Scientist: The target is the transcriptional regulator MraZ from Actinomycetota, possibly just one domain of it: MFLGTTTRTVDDKGRVVLPKLFRGELAPSCVVTKGQDGNLLIYSQEGWNQRAAEVRAGHSRETSAGRRFRRLMFFGAASQQSMDGQGRLTVTPELRNHAGIECGEEVVVVGVDDEIEVWSASAFRSHVEEAENPSPGAEER

The starting binder is a 114-residue nanobody: QVQLVESGGGLVQVGGSLRLSCVVSGSISDLILLGWYRQAPGKRREMVADILPGGSTFYAGSVKGRFTISRDNAKKTSYLQMNNVKPEDTGVYYCRLYVLRFYWGQGTQVTVSS

Here is the predicted structure of the unmutated complex.
Amino acid sequence: MFLGTTTRTVDDKGRVVLPKLFRGELAPSCVVTKGQDGNLLIYSQEGWNQRAAEVRAGHSRETSAGRRFRRLMFFGAASQQSMDGQGRLTVTPELRNHAGIECGEEVVVVGVDDEIEVWSASAFRSHVEEAENPSPGAEER
Amino acid sequence: QVQLVESGGGLVQVGGSLRLSCVVSGSISDLILLGWYRQAPGKRREMVADILPGGSTFYAGSVKGRFTISRDNAKKTSYLQMNNVKPEDTGVYYCRLYVLRFYWGQGTQVTVSS
Repeated sequence: MFLGTTTRTVDDKGRVVLPKLFRGELAPSCVVTKGQDGNLLIYSQEGWNQRAAEVRAGHSRETSAGRRFRRLMFFGAASQQSMDGQGRLTVTPELRNHAGIECGEEVVVVGVDDEIEVWSASAFRSHVEEAENPSPGAEER
Repeated sequence: QVQLVESGGGLVQVGGSLRLSCVVSGSISDLILLGWYRQAPGKRREMVADILPGGSTFYAGSVKGRFTISRDNAKKTSYLQMNNVKPEDTGVYYCRLYVLRFYWGQGTQVTVSS
């Protein structure tokens, strides 16, 4: 279970130091993939297996839309990794491009139960503004 | 309880300067997005500036280059330095904090006189 919000700076090699409290569940390996809000998601291996089962159920490989989502947004975009000795994960250039993250810049790291979200500063601010003025259909109804 | 208290508002002459402060107090340990919003009479509340803990800043186009937001994380305080103020800058200035939900201050009046 991942909880809380903090910020980190992406170093010149695209690495992000994970919050110490998150590291135990992310060993020996974890998965980084695209988030649907223009962010990144980090899963423990267990959380990944559970989320992957949900994606299979919700995105049929028998449809073009389902195959596209699986390839471009979830499985095909995923990067399995291990933290280095300093608790850092490398965000690949492709994932940084998806999330609008530049090396040397601030990111917001959010623990959301079984997921860790990583946001560029600008994307986080935009998402906060959307939460203040939500789109139609984002509500339960 | 989380409380945001603005100070530093008042009367300022066109072209002058003013510095607003917002102190955050209460049972909250991690301040994430701090900002300043303003509302002129008969208008919607609008964003002025936002700042993240590591110093990333965002400005409305109308104030960029004239206003500077900063923060002191140890004091849980944000500052808005308003330079070269214009009549259009008149309004009630609100401190805003976002951490999972929005928290707002009561506002401080800024009046730009000619």

Numbering runs sequentially along each chain, with no antibody scheme. What does the site look like?

Colleague: Every structure and binding outcome here comes from computation rather than experiment. The site combines a target helix, spanning Ala121 to Glu132, with strands carrying Thr5, Thr7, Glu106 and Val108.

On the binder, Ile32 in CDR1 rests against target Thr5 and Phe124. CDR2 meets the strands and the helix around target Ala121 and Arg125. Farther along the helix, CDR3 covers target Val128 and forms salt bridges to Glu129 and Glu132, while framework Tyr37 hydrogen-bonds to target Glu129.

Scientist: Do the binder edits Leu33 to Arg and Gly55 to His improve binding, or are they a liability?

Colleague: They're a large predicted liability. In the starting design, Leu33 only grazes target Arg125 and Val128, and Gly55 grazes target Glu106. The variant has no reliable placement. Arginine may repel Arg125, or histidine may strain the CDR2 loop, but this step can't separate them.

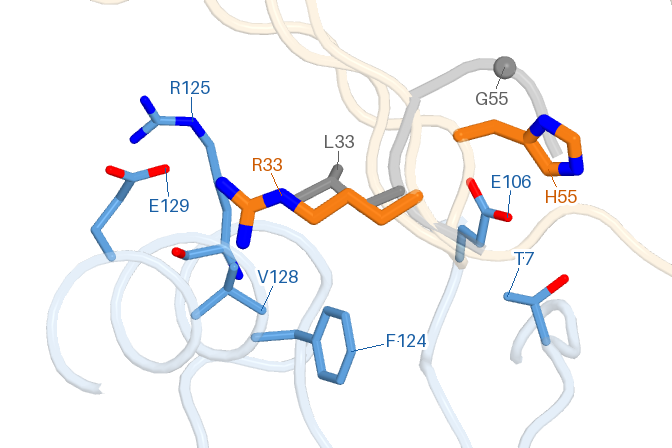
Leu33 to Arg and Gly55 to His overlaid on the earlier pose, with old side chains gray, new ones orange and target residues, including Glu106 and Arg125, blue. Throughout, dashed lines are the polar contacts of just the one model drawn; some don't hold up in repeat predictions, and the text doesn't count them.

Scientist: Does Asp50 to Trp with Leu52 to Asn make this binder stickier?

Colleague: No, it's predicted to be far less sticky. Both positions are in CDR2: Asp50 forms a salt bridge with target Arg125, and Leu52 nestles against target Glu106, Val108 and Ala121. No convincing complex emerges, plausibly because a charge pair and a hydrophobic contact disappear together.

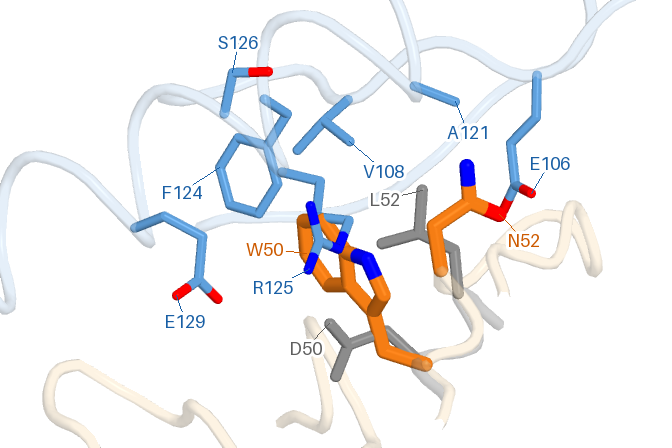
Asp50 to Trp and Leu52 to Asn overlaid on the earlier pose, near target Val108, Ala121 and Arg125.

Scientist: What's the verdict on Leu33 to Met with Tyr98 to Trp?

Colleague: Neutral. Predicted binding is about unchanged. Met33 leans on target Arg125, and Trp98 in CDR3 covers target Phe124 and Val128 as tyrosine does. However, binder Ile32 loses target Phe124, and binder Leu52 loses target Val108. Gains and losses may cancel, and the starting design remains the current lead.

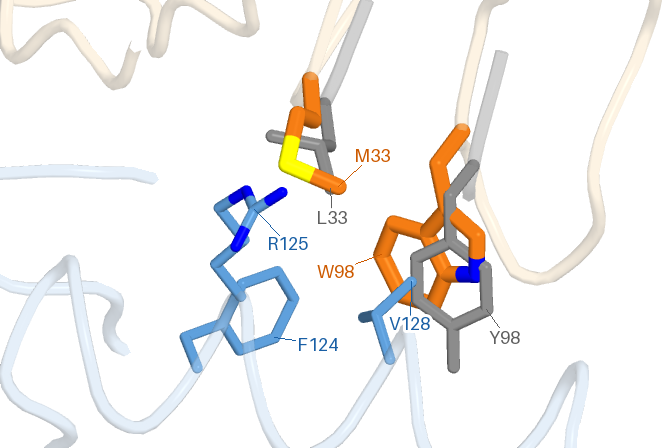
Tyr98 to Trp and Leu33 to Met beside target Phe124, Arg125 and Val128.

Scientist: Tell me what Ser56 to His with Phe102 to Asn does to affinity.

Colleague: It leaves computed affinity about the same. In CDR2, His56 gives up serine's side-chain hydrogen bond to target Glu106, keeps the backbone bond and packing, and reaches target Ala121. In CDR3, Asn102 keeps phenylalanine's contact with target Glu132 but loses Val128. Binder Leu33 also picks up target Phe124. It looks like an even trade, and neither edit is kept.

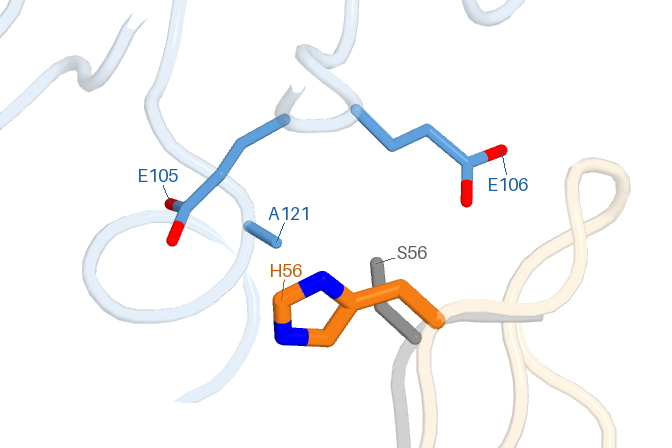
Ser56 to His beside target Glu105, Glu106 and Ala121.

Scientist: Is the variant with Ile32 to Ser and Gly55 to Arg worth pursuing?

Colleague: No, it's expected to bind far worse, and its position is uncertain. Serine offers little to replace isoleucine's packing against target Thr5 and Phe124. Arginine might seem suited to nearby target Glu106, but the loop may need glycine's backbone freedom. Either edit could be responsible.

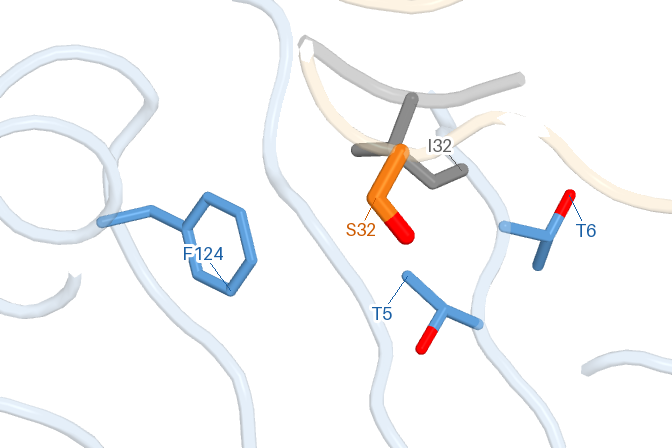
Ile32 to Ser beside target Thr5, Thr6 and Phe124.

Scientist: Does Phe58 to Tyr improve binding, or is it a liability?

Colleague: It's a liability in the predictions. This CDR2 ring lies against target Ala121, Ser122 and Arg125. Tyrosine keeps all that and adds a hydrogen bond to the Ser122 backbone, so the contacts don't explain the loss. Perhaps stripping water from the hydroxyl costs more than the bond repays.

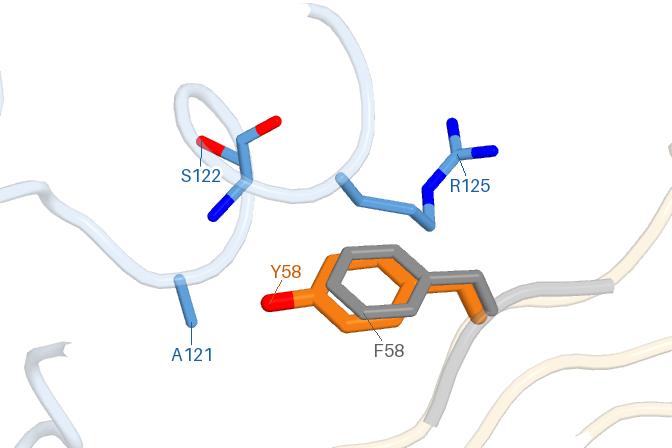
Phe58 to Tyr beside target Ala121, Ser122 and Arg125.

Scientist: Does Phe58 to Pro make the binder stickier?

Colleague: No, far less sticky as modelled, with no dependable pose. Proline removes the broad ring lying along the target helix, and its constrained backbone may also distort this end of CDR2.

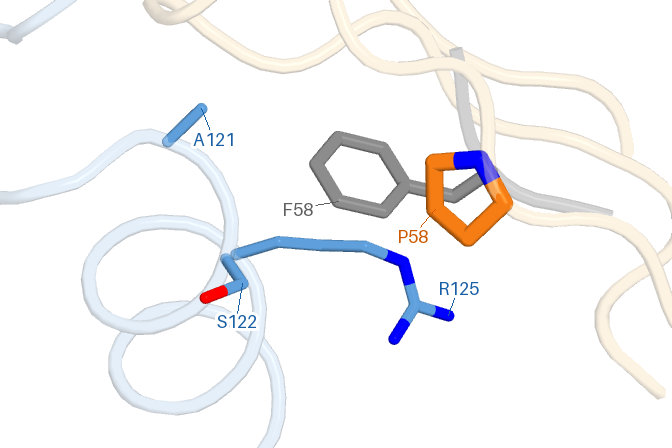
Phe58 to Pro overlaid on the earlier pose, near target Ala121, Ser122 and Arg125.

Scientist: What's the verdict on Phe102 to Lys?

Colleague: Unfavourable, with weaker predicted binding. Phe102 covers target Val128 and Glu132. Lysine could in principle pair with that glutamate, but no trustworthy pose supports it. Since asparagine is tolerated alongside His56, the trouble may be lysine's long, charged chain more than the missing ring.

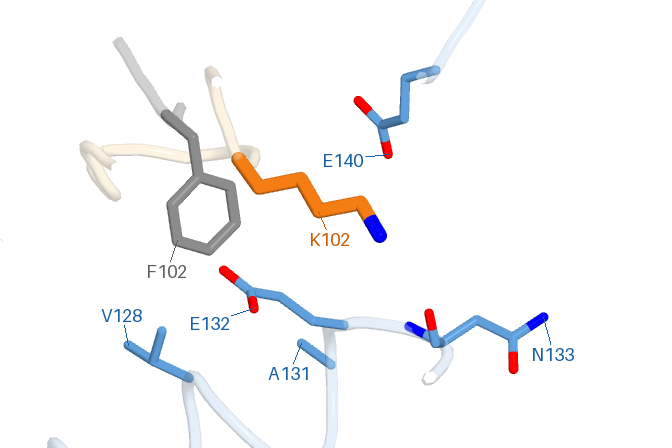
Phe102 to Lys beside target Val128, Ala131 and Glu132.

Scientist: Tell me what Asp50 to Gly does to affinity.

Colleague: It lowers predicted affinity sharply, leaving the placement unresolved. Glycine can supply neither the salt bridge nor the packing with target Arg125. Asp50 also sits near the like-charged target Glu129, but its pairing with the arginine apparently outweighs that repulsion.

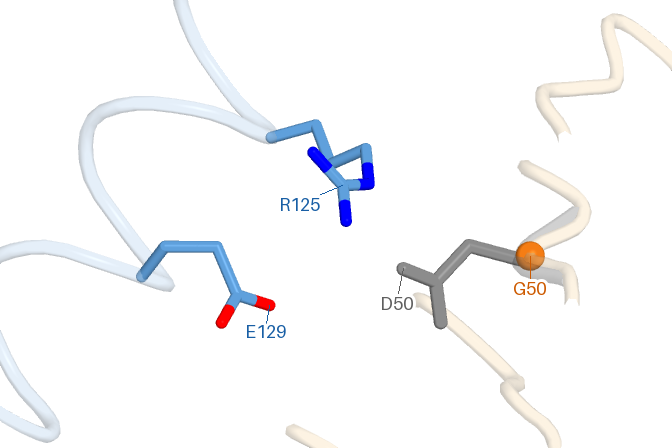
Asp50 to Gly overlaid on the earlier pose, near target Arg125 and Glu129.

Scientist: Is Leu52 to Asn worth pursuing by itself?

Colleague: No, it's predicted to bind far worse, again without a clear pose. Leucine suits the nonpolar patch at target Val108 and Ala121, where a similarly sized amide probably lacks hydrogen-bond partners. This step shows the edit is damaging even with binder Asp50 intact.

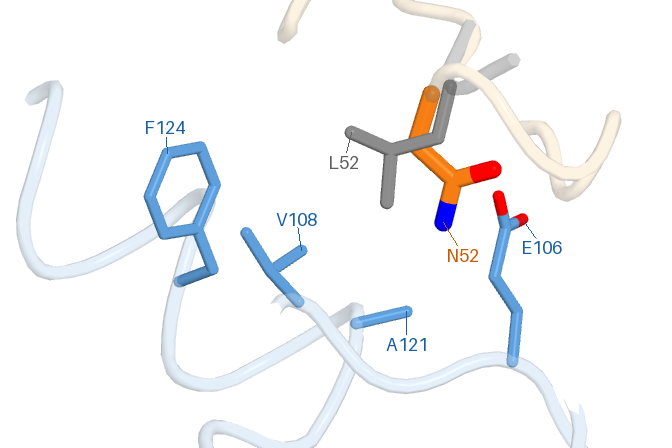
Leu52 to Asn overlaid on the earlier pose, near target Glu106, Val108 and Ala121.

Scientist: Does Leu33 to Trp help binding, or is it a liability?

Colleague: It's a predicted liability. Where leucine hardly reaches the target, tryptophan presses on Ala121 and Arg125, and binder Tyr37 gains a hydrogen bond to that arginine. But binder Ile32, Asp50 and Leu52 lose packing against target Phe124, Arg125 and Val108 respectively, and Arg125 ends up near the like-charged binder Arg96. The bulky ring seems to fill space at its neighbours' expense.

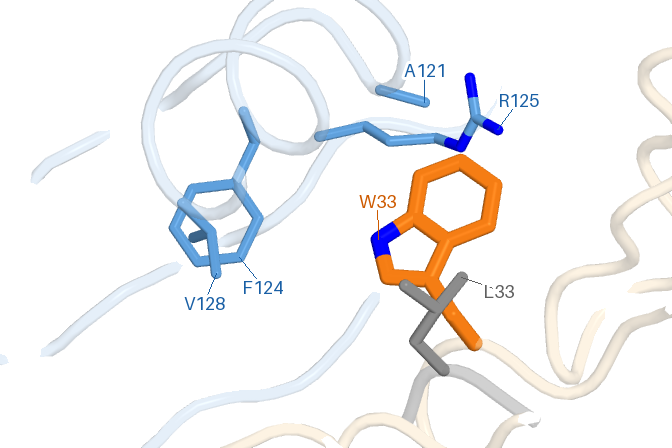
Leu33 to Trp beside target Ala121, Phe124, Arg125 and Val128.

Scientist: Does Phe58 to Trp make the binder stickier?

Colleague: Yes, it's predicted to be stickier, and it becomes the current lead. Trp58 keeps target Ala121 and Arg125 while letting go of Ser122. Its broader ring may cover the alanine and the flat arginine group better than phenylalanine, without tyrosine's hydroxyl to accommodate.

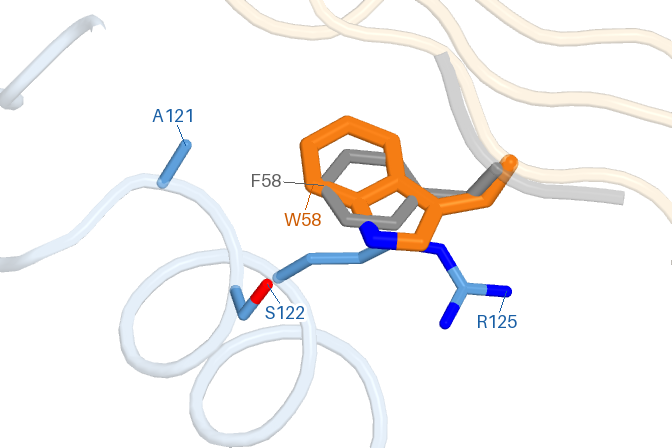
Phe58 to Trp beside target Ala121, Ser122 and Arg125.

Scientist: What's the verdict on Gly54 to Asn with Trp58 to Phe?

Colleague: Unfavourable, with far weaker computed binding and no settled pose. Gly54, in CDR2, hydrogen-bonds through its backbone to target Glu106. Restoring Phe58 undoes the gain at target Ala121 and Arg125, but the size of the drop suggests Asn54 also hurts, perhaps by disturbing that bond.

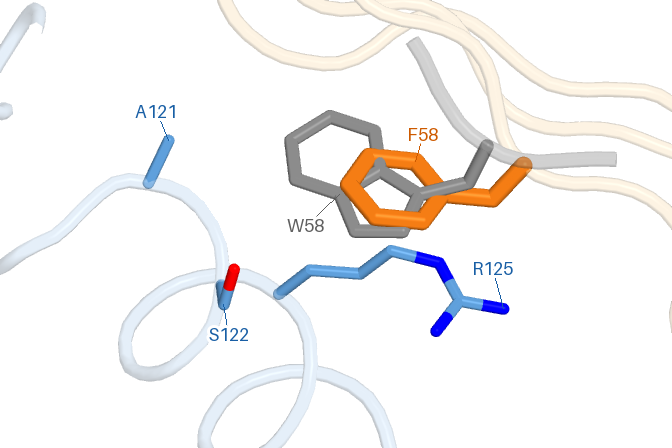
Trp58 to Phe beside target Ala121, Ser122 and Arg125.

Scientist: Tell me what Leu31 to Pro with Gly54 to Leu does to affinity.

Colleague: It raises predicted affinity, and both edits join Trp58 in the current lead. Leu54 keeps the backbone bond to target Glu106 and adds packing against Thr7, Arg8 and Glu106. Binder Gly55 gains a backbone bond to that glutamate, and binder Ser56 settles against it. Position 31, in CDR1, makes no lasting target contact before or after. The leucine's packing is the visible explanation, but proline could help by stiffening its loop, so neither gets sole credit.

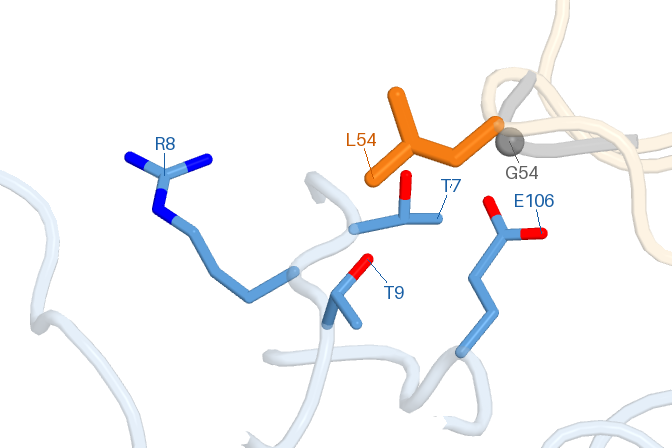
Gly54 to Leu beside target Thr7, Arg8, Thr9 and Glu106.

Scientist: Is the Leu100 to Gly variant worth pursuing?

Colleague: Yes, it's expected to bind better, so Gly100 enters the current lead. Neither residue at this CDR3 position touches the target consistently, so contacts don't explain the gain. Glycine may let the loop turn more comfortably between binder Tyr98 and Phe102.

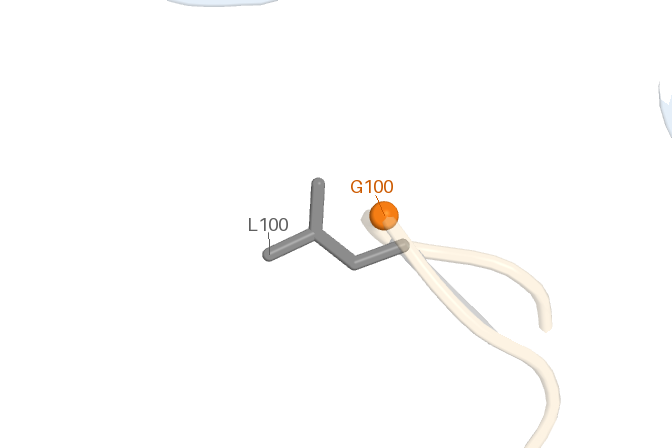
Leu100 to Gly, with no target residue close enough to be drawn.

Scientist: Do Ser56 to Arg and Trp58 to Tyr improve binding, or are they a liability?

Colleague: They're a large liability as modelled, and the variant can't be placed reliably. Ser56 holds target Glu106 through both backbone and side chain, a geometry arginine may not fit despite its complementary charge. Tyrosine already does worse than phenylalanine beside target Ala121 and Arg125, so both edits may contribute.

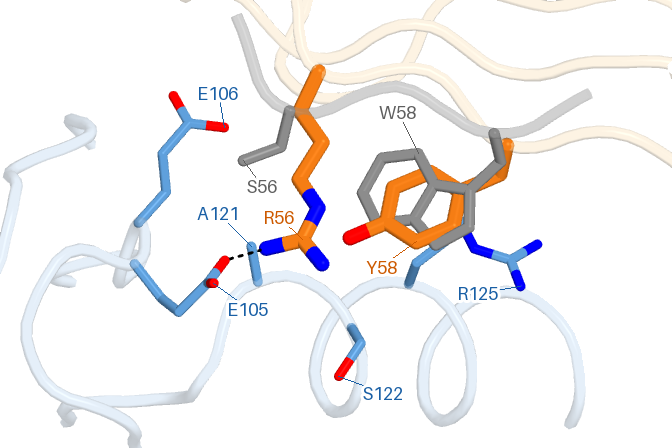
Trp58 to Tyr and Ser56 to Arg beside target Glu106, Ala121 and Arg125.

Scientist: Does Leu52 to Ser with Arg96 to Asp make the binder stickier?

Colleague: No, it's predicted to be far less sticky, with no credible pose. Serine is probably too small and polar to replace leucine against target Glu106 and Ala121. In CDR3, Arg96 forms a salt bridge with target Glu129, which aspartate would repel. Their shares of the loss are unknown.

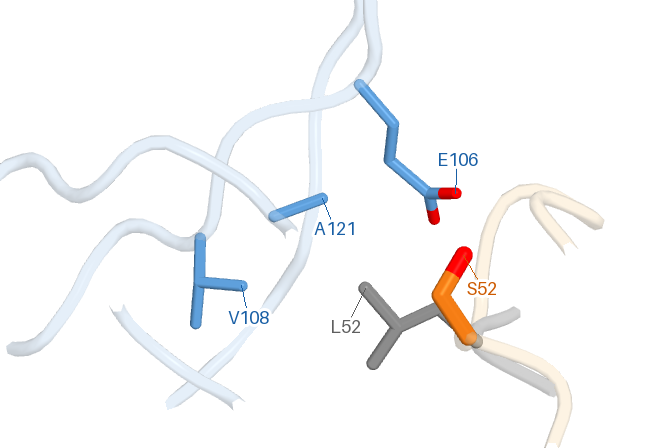
Leu52 to Ser overlaid on the earlier pose, near target Glu106, Val108 and Ala121.

Scientist: What's the verdict on Ser56 to Asp with Trp58 to Phe?

Colleague: Unfavourable, with far weaker predicted binding, so the current lead stands. Aspartate replaces a hydrogen-bond donor with a negative charge beside target Glu106, while phenylalanine shrinks the ring over target Ala121 and Arg125. Repulsion plus poorer packing is a reasonable inference, though the pose is too uncertain to confirm it.

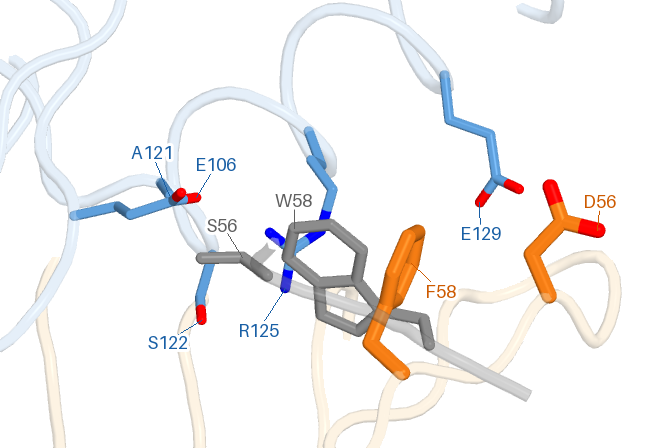
Trp58 to Phe and Ser56 to Asp beside target Glu106, Ala121 and Arg125.

Scientist: Which design is best overall?

Colleague: The one carrying Leu31 to Pro, Gly54 to Leu, Phe58 to Trp and Leu100 to Gly. It has a confidently modelled interface and is predicted to bind far better than the start: QVQLVESGGGLVQVGGSLRLSCVVSGSISDPILLGWYRQAPGKRREMVADILPLGSTWYAGSVKGRFTISRDNAKKTSYLQMNNVKPEDTGVYYCRLYVGRFYWGQGTQVTVSS

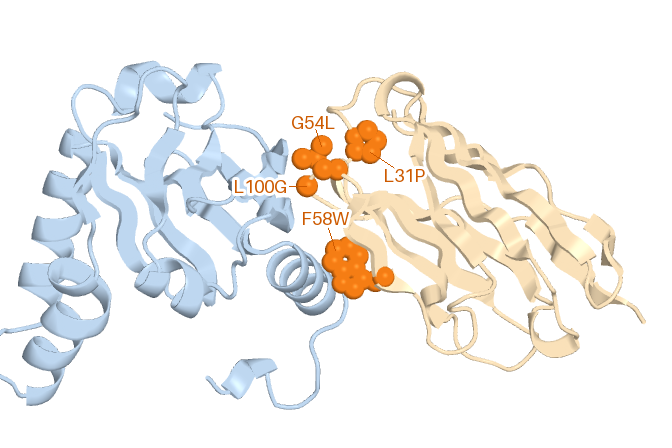
The whole final complex, with the target pale blue, the binder pale orange and side chains that differ from the start as orange spheres.

Scientist: So what does this target want from a binder?

Colleague: The predictions favour an interface built around CDR2: acidic Asp50 for target Arg125, hydrophobic Leu52 beside target Ala121, and a broad Trp58 ring over both of those target residues. Single edits support each choice. Target Glu106 takes hydrogen bonds from binder Ser56 and the backbone of Leu54, whose side chain covers the neighbouring strand. Leu54 is favoured together with Pro31, and Gly100 shows that a position without steady contact can matter.

The best design also keeps hydrophobic Ile32 and aromatic Tyr98 and Phe102 around target Phe124 and Val128, with binder Tyr37 and Arg96 as polar partners for target Glu129, though their individual importance is less certain.

The predictions argue against removing the binder's acid at 50, making 52 polar, or placing tryptophan at 33, tyrosine or proline at 58, or lysine at 102. Charges at 56, bulky residues at 55 and charge reversal at 96 are suspect, but only from paired edits. An added hydrogen bond or contact is no guarantee of better predicted binding, especially when it displaces existing packing.